# Tuning a minibinder against a cupredoxin domain protein

The starting design is an 81-residue helical minibinder that lies across strands and loops of its target, a cupredoxin domain-containing protein from Planktotalea arctica.

Target: MFKPVIFSLAAFAASLATSASAAEHEILFVEGGFFPAVTYLAAGDVVTFTNLTDSTVEAEAGDESWQTGQLNVNATYTLTVTAATGLAFAYATDPEKSGALSFDPAPINN

Starting binder: SKEKLEKILEEIRKKYEDKFPDLYEDFEFIIKAYEKYGFSVSIFERMIKVLKQQANSPYAPEGYKEAVEEKLDEIIEIIKQ

Predicted structure:
């Protein structure tokens, strides 16, 4: 006897029906900090960190909600942003080298 | 020249300090990367690509794209000389 999982199918269809595409952003580890210094995005967007320095780096959110882990030269880390994602972050070894995510103050419920 | 690039940085500070305080920092990074690596095309081009992509973000504040494009064009013109 075969039972369709209607609520799972509806959830899948709802994801397809929203059709809003998440924006993709890139943040670079560079000598002296992060580039861009501020990244303008919304919940649901994706950020890719790329290490363009000459050494291993790591970024951590100030509220400890996320971290990249150690990234070798040219390595990347991808973060999907949510409402709970900490907006301020810094080099794990140098909190003065900091960056920020900036949410659009408008509603995100497309 | 170096003097022209420093003038552009000061113009960014004066014009955009209140509206887009992050622009000075971003352009300072671009200029310092150029000065350190000389004509390292890959790093310079990567930074320009990333900043142009951010300028096209639908969540960028009003006027941000125009500010970025104006100052990128000025810097690129100076570097080509």

The binder's second and third helices surround the target's Phe35, while binder Gln54, Tyr59, Pro61 and Tyr64 gather at the target's Tyr40. Binder Lys36 and Arg46 form salt bridges with target Glu31 and Glu26, respectively.

All structures and binding changes here are computed, not measured. Each trial makes swaps in the template, the best binder so far.

## Trial 1: Y37P

Binder Tyr37, in a loop, only grazes the target's Glu31. Does Y37P hurt binding?

Prediction: No, it helps, and this variant becomes the template.

Proline makes no lasting target contact, and binder Arg46 loses a hydrogen bond to target Thr50. Contacts do not explain the gain; proline may stiffen the loop.

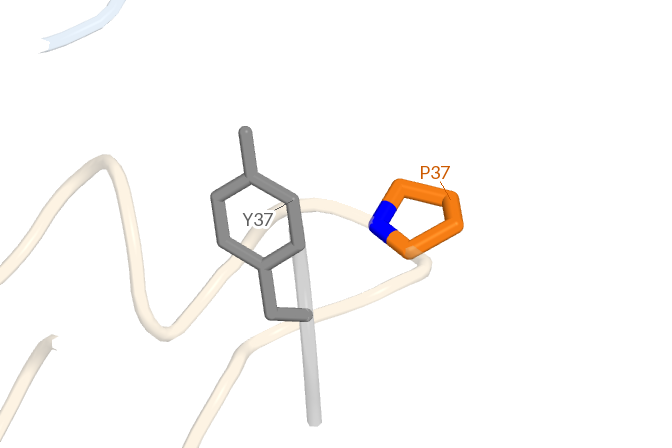
Y37P, with the old binder overlaid on the new pose: old side chain gray, new orange, and no target residue (blue in close-ups) near enough to draw. Here and below, any dashes link polar atoms that lie close in one sampled model; only those that persist from model to model count as bonds in the text.

## Trial 2: K19L, I30K, M47I, Y59I

Binder Ile30 and Met47 touch the target's Phe35, Tyr59 touches its Tyr40, Leu41 and Ala42, and Lys19 has no steady partner. Would you expect these swaps to loosen the binder's hold?

Prediction: Yes, it loosens greatly.

No reliable pose emerges. A charged lysine beside the target's Phe35 ring is a plausible culprit, but no swap is isolated.

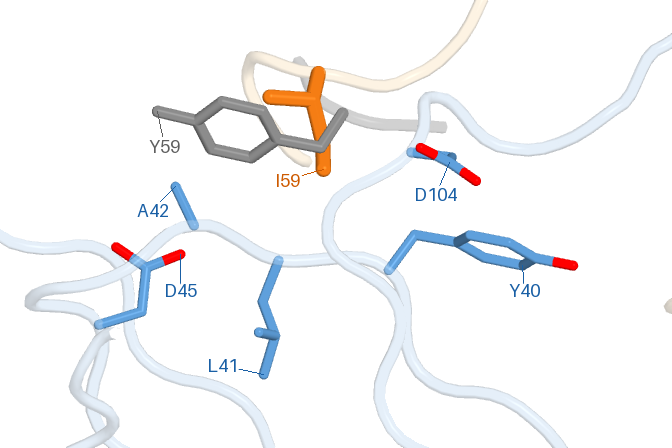
Y59I with target Tyr40, Leu41 and Ala42.

## Trial 3: S57V

Binder Ser57, in a loop, hydrogen-bonds to the backbone of target Tyr40. Does S57V weaken the interaction?

Prediction: Yes, severely.

Valine only brushes target Ala23 and His25, and binder Gln54 loses its bond to the target's Val38 backbone. Branched and lacking a hydroxyl, valine may fit this loop badly and displace its neighbours.

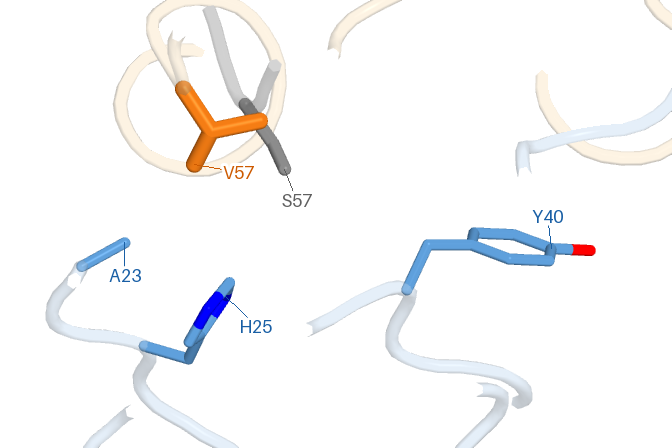
S57V with target Ala23, His25 and Tyr40.

## Trial 4: D26E, M47L, L51I, A60V

Binder Asp26, Met47 and Leu51 all meet the target's Phe35. Asp26 also touches its Pro36 and bonds to its Ala37 backbone, while binder Ala60 skims its Tyr40. Should these swaps be avoided?

Prediction: Yes, binding drops.

The first three replacements still reach Phe35, but binder Glu26 loses the other two contacts; Val60 skims target Ala106. Glutamate may be too long for the backbone bond, though the other swaps could contribute.

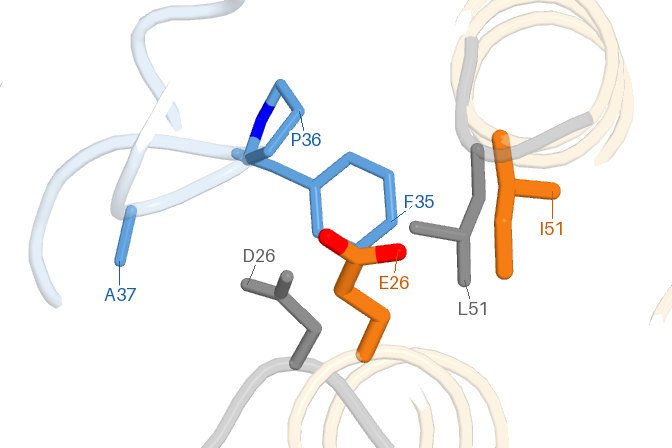
D26E and L51I with target Phe35, Pro36 and Ala37.

## Trial 5: P61K

Binder Pro61, in a loop, rests against the target's Tyr40. Does the P61K variant bind more tightly than the template?

Prediction: No, less tightly.

Lysine finds no steady partner, and binder Ser57 loses its backbone bond to Tyr40. Proline probably offers both a compact surface for the aromatic ring and a rigid loop.

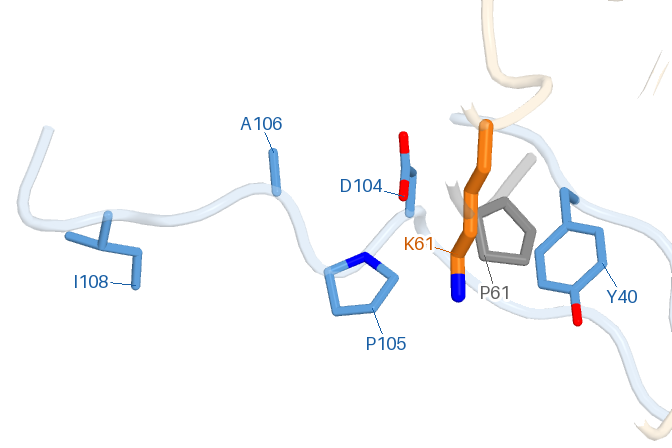
P61K with target Tyr40, Pro105 and Ala106.

## Trial 6: F20Y, R46L, P61Y, E62F

Binder Arg46 pairs with target Glu26 and touches its Leu28 and Leu52. Binder Pro61 meets target Tyr40; binder Phe20 and Glu62 lack steady contacts. Do these swaps tend to improve or spoil binding?

Prediction: They spoil it badly.

Binder Leu46 keeps the nonpolar contacts without the salt bridge. Binder Tyr61 reaches target Tyr40, Pro105 and Ile108, but binder Ser57 and Tyr64 let go of Tyr40. The larger ring may crowd that site, although blame cannot be assigned to one swap.

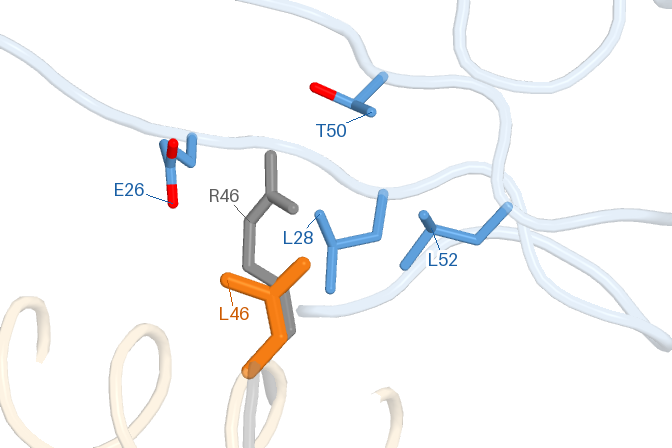
R46L with target Glu26, Leu28 and Leu52.

## Trial 7: K19L, D22K, F29L, Y59Q

Binder Lys19 has no steady contact, and Asp22 touches target Val38 and bonds to target Tyr40. Binder Phe29 meets the target's Val30 and Glu31, and binder Tyr59 its Tyr40, Leu41 and Ala42. Do these swaps hurt binding?

Prediction: No, they help, and all four join the template.

Binder Lys22 lies along target Ala37 and Val38 and hydrogen-bonds to its Ser98. Leu29 meets the target's Gly32 and Phe35, Gln59 keeps its Tyr40 and Leu41, and Leu19 grazes its Ala106. Binder Lys36 regains its salt bridge, while Ser57 loses its backbone bond. Added positive charge may suit this acidic target, but the credit belongs to the set.

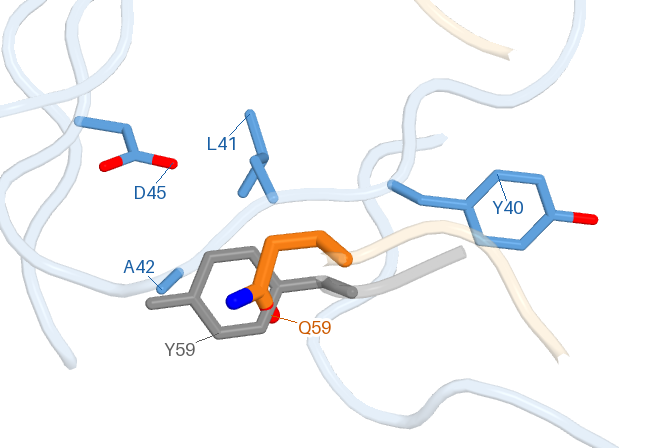
Y59Q with target Tyr40, Leu41 and Ala42.

## Trial 8: A60L

Binder Ala60, in a loop, lightly touches target Tyr40. Would you expect A60L to loosen the hold?

Prediction: Yes, it loosens sharply.

Leucine presses against target Tyr40 and Ala106, but binder Pro61 leaves Tyr40 and binder Lys22 loses target Ala37 and Ser98. The extra bulk seems to displace more useful contacts.

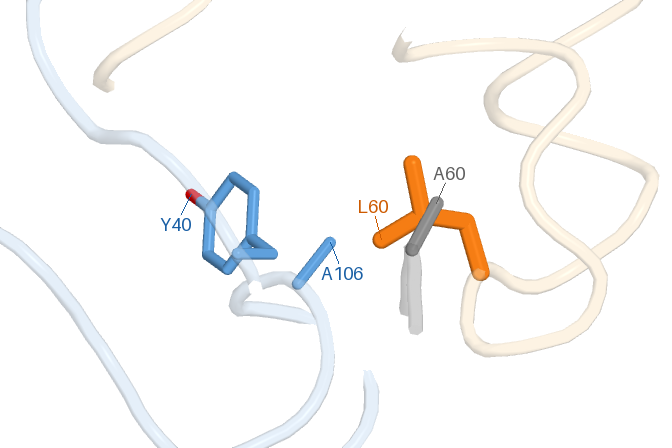
A60L with target Tyr40 and Ala106.

## Trial 9: R46H

Binder Arg46, on the third helix, forms a salt bridge with target Glu26 and touches target Leu52. Does R46H weaken the interaction?

Prediction: No, it is essentially unaffected. The template stays.

Histidine hydrogen-bonds to Glu26 and lies against it and the target's Leu28 and Leu52. These contacts apparently make up for the salt bridge.

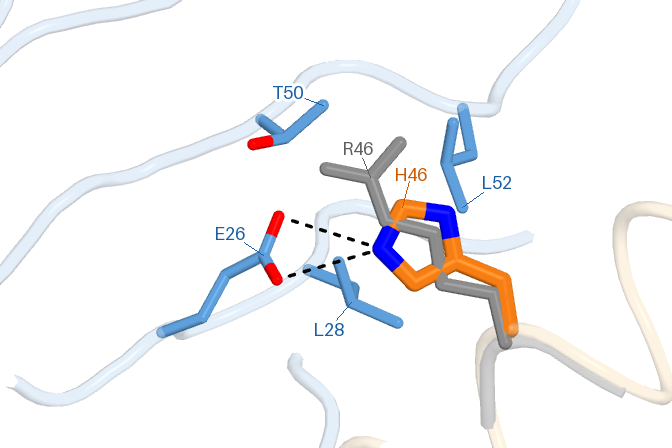
R46H with target Glu26, Leu28 and Leu52.

## Trial 10: L19I

Binder Leu19, on the first helix, just reaches target Ala106. Should L19I be avoided?

Prediction: Not necessarily; it's neutral, and leucine stays.

Isoleucine makes no steady contact, suggesting that the faint touch matters little.

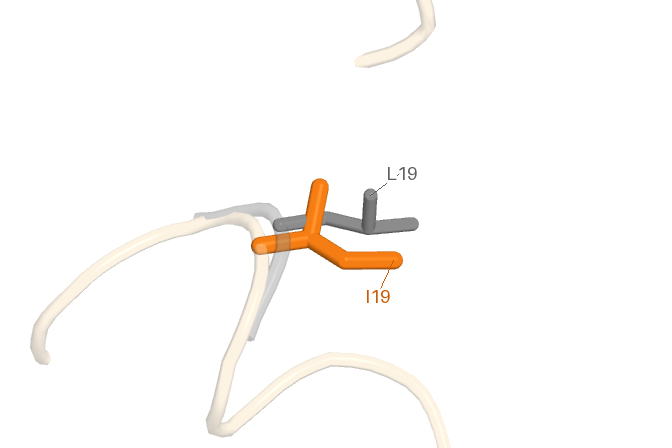
L19I, with no target residue near enough to draw.

## Trial 11: D26S, M47R, L51I, Y64R

Binder Asp26 holds the target's Phe35, Pro36 and Ala37 backbone. Met47 touches the target's Val30 and Phe35, Leu51 its Phe35, and Tyr64 its Tyr40. Does this variant bind more tightly than the template?

Prediction: No, far less tightly.

The binder shifts. Its Ser26 has no steady contact, Arg47 and Ile51 still meet Phe35, and Arg64 trades Tyr40 for the target's Asn110 backbone. Disturbing both aromatic sites together probably unseats it.

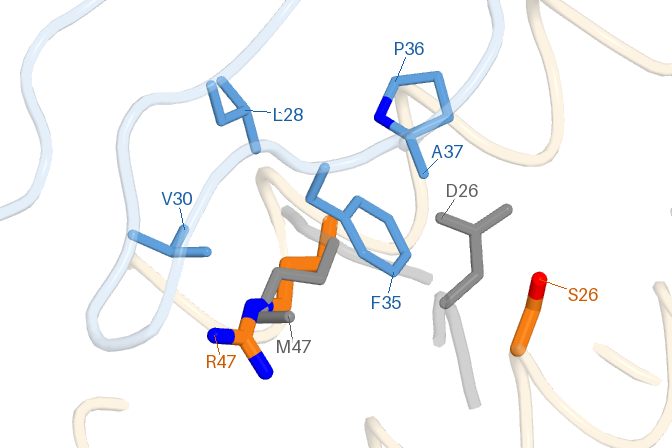
M47R and D26S with target Val30, Phe35, Pro36 and Ala37.

## Trial 12: K22R, R46N, S57M, E62G

Binder Lys22 contacts target Ala37, Val38 and Ser98, and binder Arg46 contacts target Glu26 and Leu52. Ser57 now only skims the target's His25 and Tyr40; Glu62 has no steady partner. Do these swaps improve or spoil binding?

Prediction: Seemingly neither, so none is kept.

Binder Arg22 keeps lysine's contacts and adds a bond to the target's Ser98 backbone. Asn46 retains only target Leu52, Met57 meets target His25, and Gly62 stays clear. Gains may offset the lost salt bridge, or that bridge may matter little.

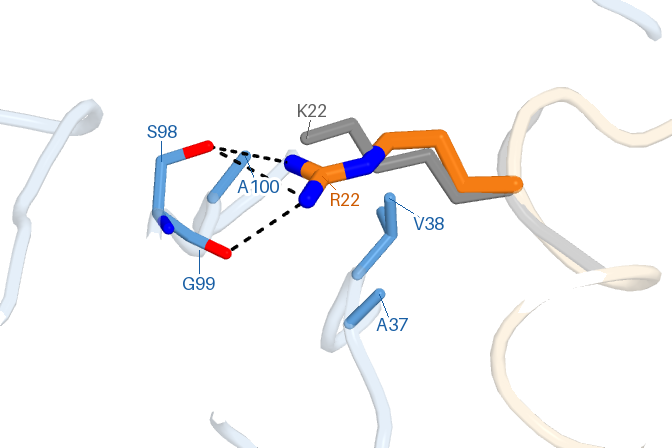
K22R with target Ala37, Val38 and Ser98.

## Trial 13: K52R

Binder Lys52, on the third helix, has no steady target contact. Does K52R hurt binding?

Prediction: No, binding is essentially unchanged, and lysine stays.

Arginine also stays clear, though binder Leu51 picks up target Pro36. Keeping the same charge away from the interface probably changes little.

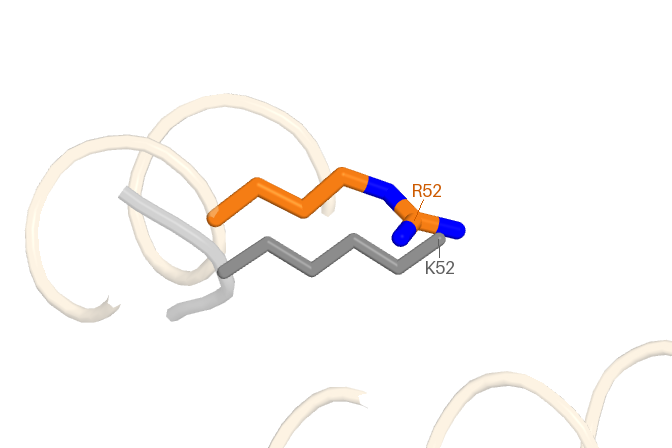
K52R, with no target residue close enough to show.

## Trial 14: E62D

Binder Glu62, in a loop, makes no lasting target contact. Would you expect E62D to loosen the hold?

Prediction: No, the hold is about the same. Glutamate stays.

Aspartate merely brushes target Pro107 and Asn109, so side-chain length seems unimportant at this edge.

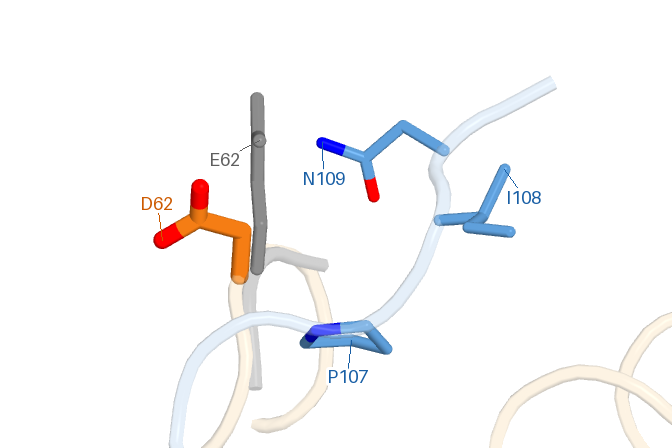
E62D with target Pro107, Ile108 and Asn109.

## Trial 15: D26F, R46E, L51V, A60H

Binder Asp26 and Leu51 flank the target's Phe35, with Asp26 bonded to its Ala37 backbone. Binder Arg46 pairs with target Glu26, and binder Ala60 grazes target Tyr40. Do these swaps weaken the interaction?

Prediction: Yes, drastically.

No dependable pose is found. Binder Phe26 cannot make the side-chain hydrogen bond, Glu46 may repel the target's Glu26, and His60 may crowd its loop. Their separate effects are unknown.

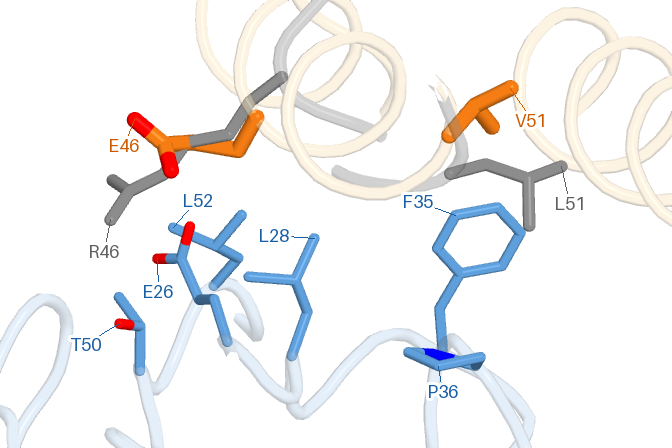
R46E and L51V with target Glu26, Leu28, Phe35 and Pro36.

## Trial 16: P21R

Binder Pro21, in the loop after the first helix, barely reaches target Val38 and Tyr40. Should P21R be avoided?

Prediction: Yes, binding drops steeply.

Arginine finds no steady partner, and neighbouring Lys22 loses its bond to target Ser98. So few contact changes hardly explain the drop; proline may hold this loop in shape.

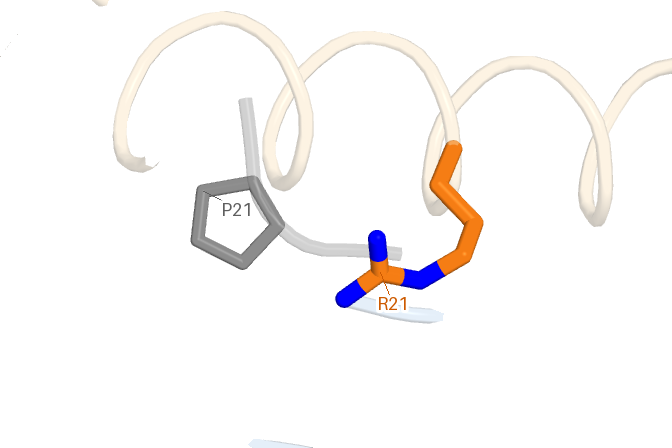
P21R, with the old binder overlaid on the new pose and no target residue near enough to draw.

## The overall best design

The trial 7 variant, carrying K19L, D22K, F29L, Y37P and Y59Q, has a confidently modelled interface and is predicted to bind better than the starting design.

Final binder: SKEKLEKILEEIRKKYEDLFPKLYEDFELIIKAYEKPGFSVSIFERMIKVLKQQANSPQAPEGYKEAVEEKLDEIIEIIKQ

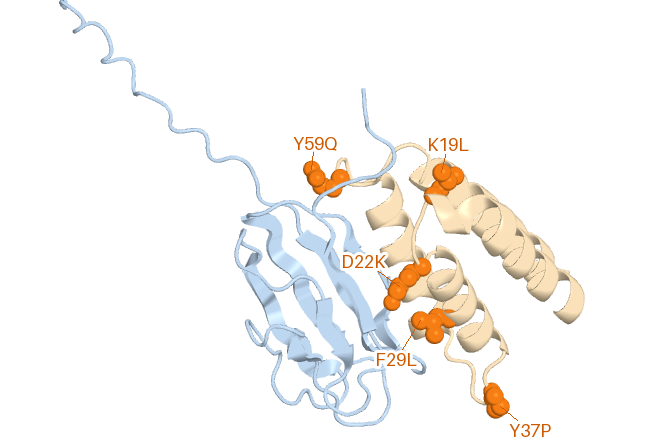
The whole final complex, target pale blue and binder pale orange, with changed side chains as orange spheres.

## What this target wants

The predictions favor covering two target rings: Phe35 with nonpolar binder Leu29, Ile30, Met47 and Leu51, and Tyr40 with binder Gln54, Gln59, Pro61 and Tyr64. Binder Val50 adds nonpolar contact with target Leu28 and Pro36.

They also favor polar anchors: binder Asp26 and Gln54 bonding to the target's backbone, lysine or arginine at binder position 22 reaching target Ser98, and binder Lys36 facing target Glu31. Binder position 46 accepts arginine or histidine opposite target Glu26.

In the binder's loops, the predictions favor prolines at 21, 37 and 61 and a small residue at 60, while conservative swaps at 19, 52 and 62 matter little. They argue against valine at 57 and, on the weaker evidence of combined swaps, against replacing binder Asp26, putting positive charge beside target Phe35, or facing target Glu26 with another acid.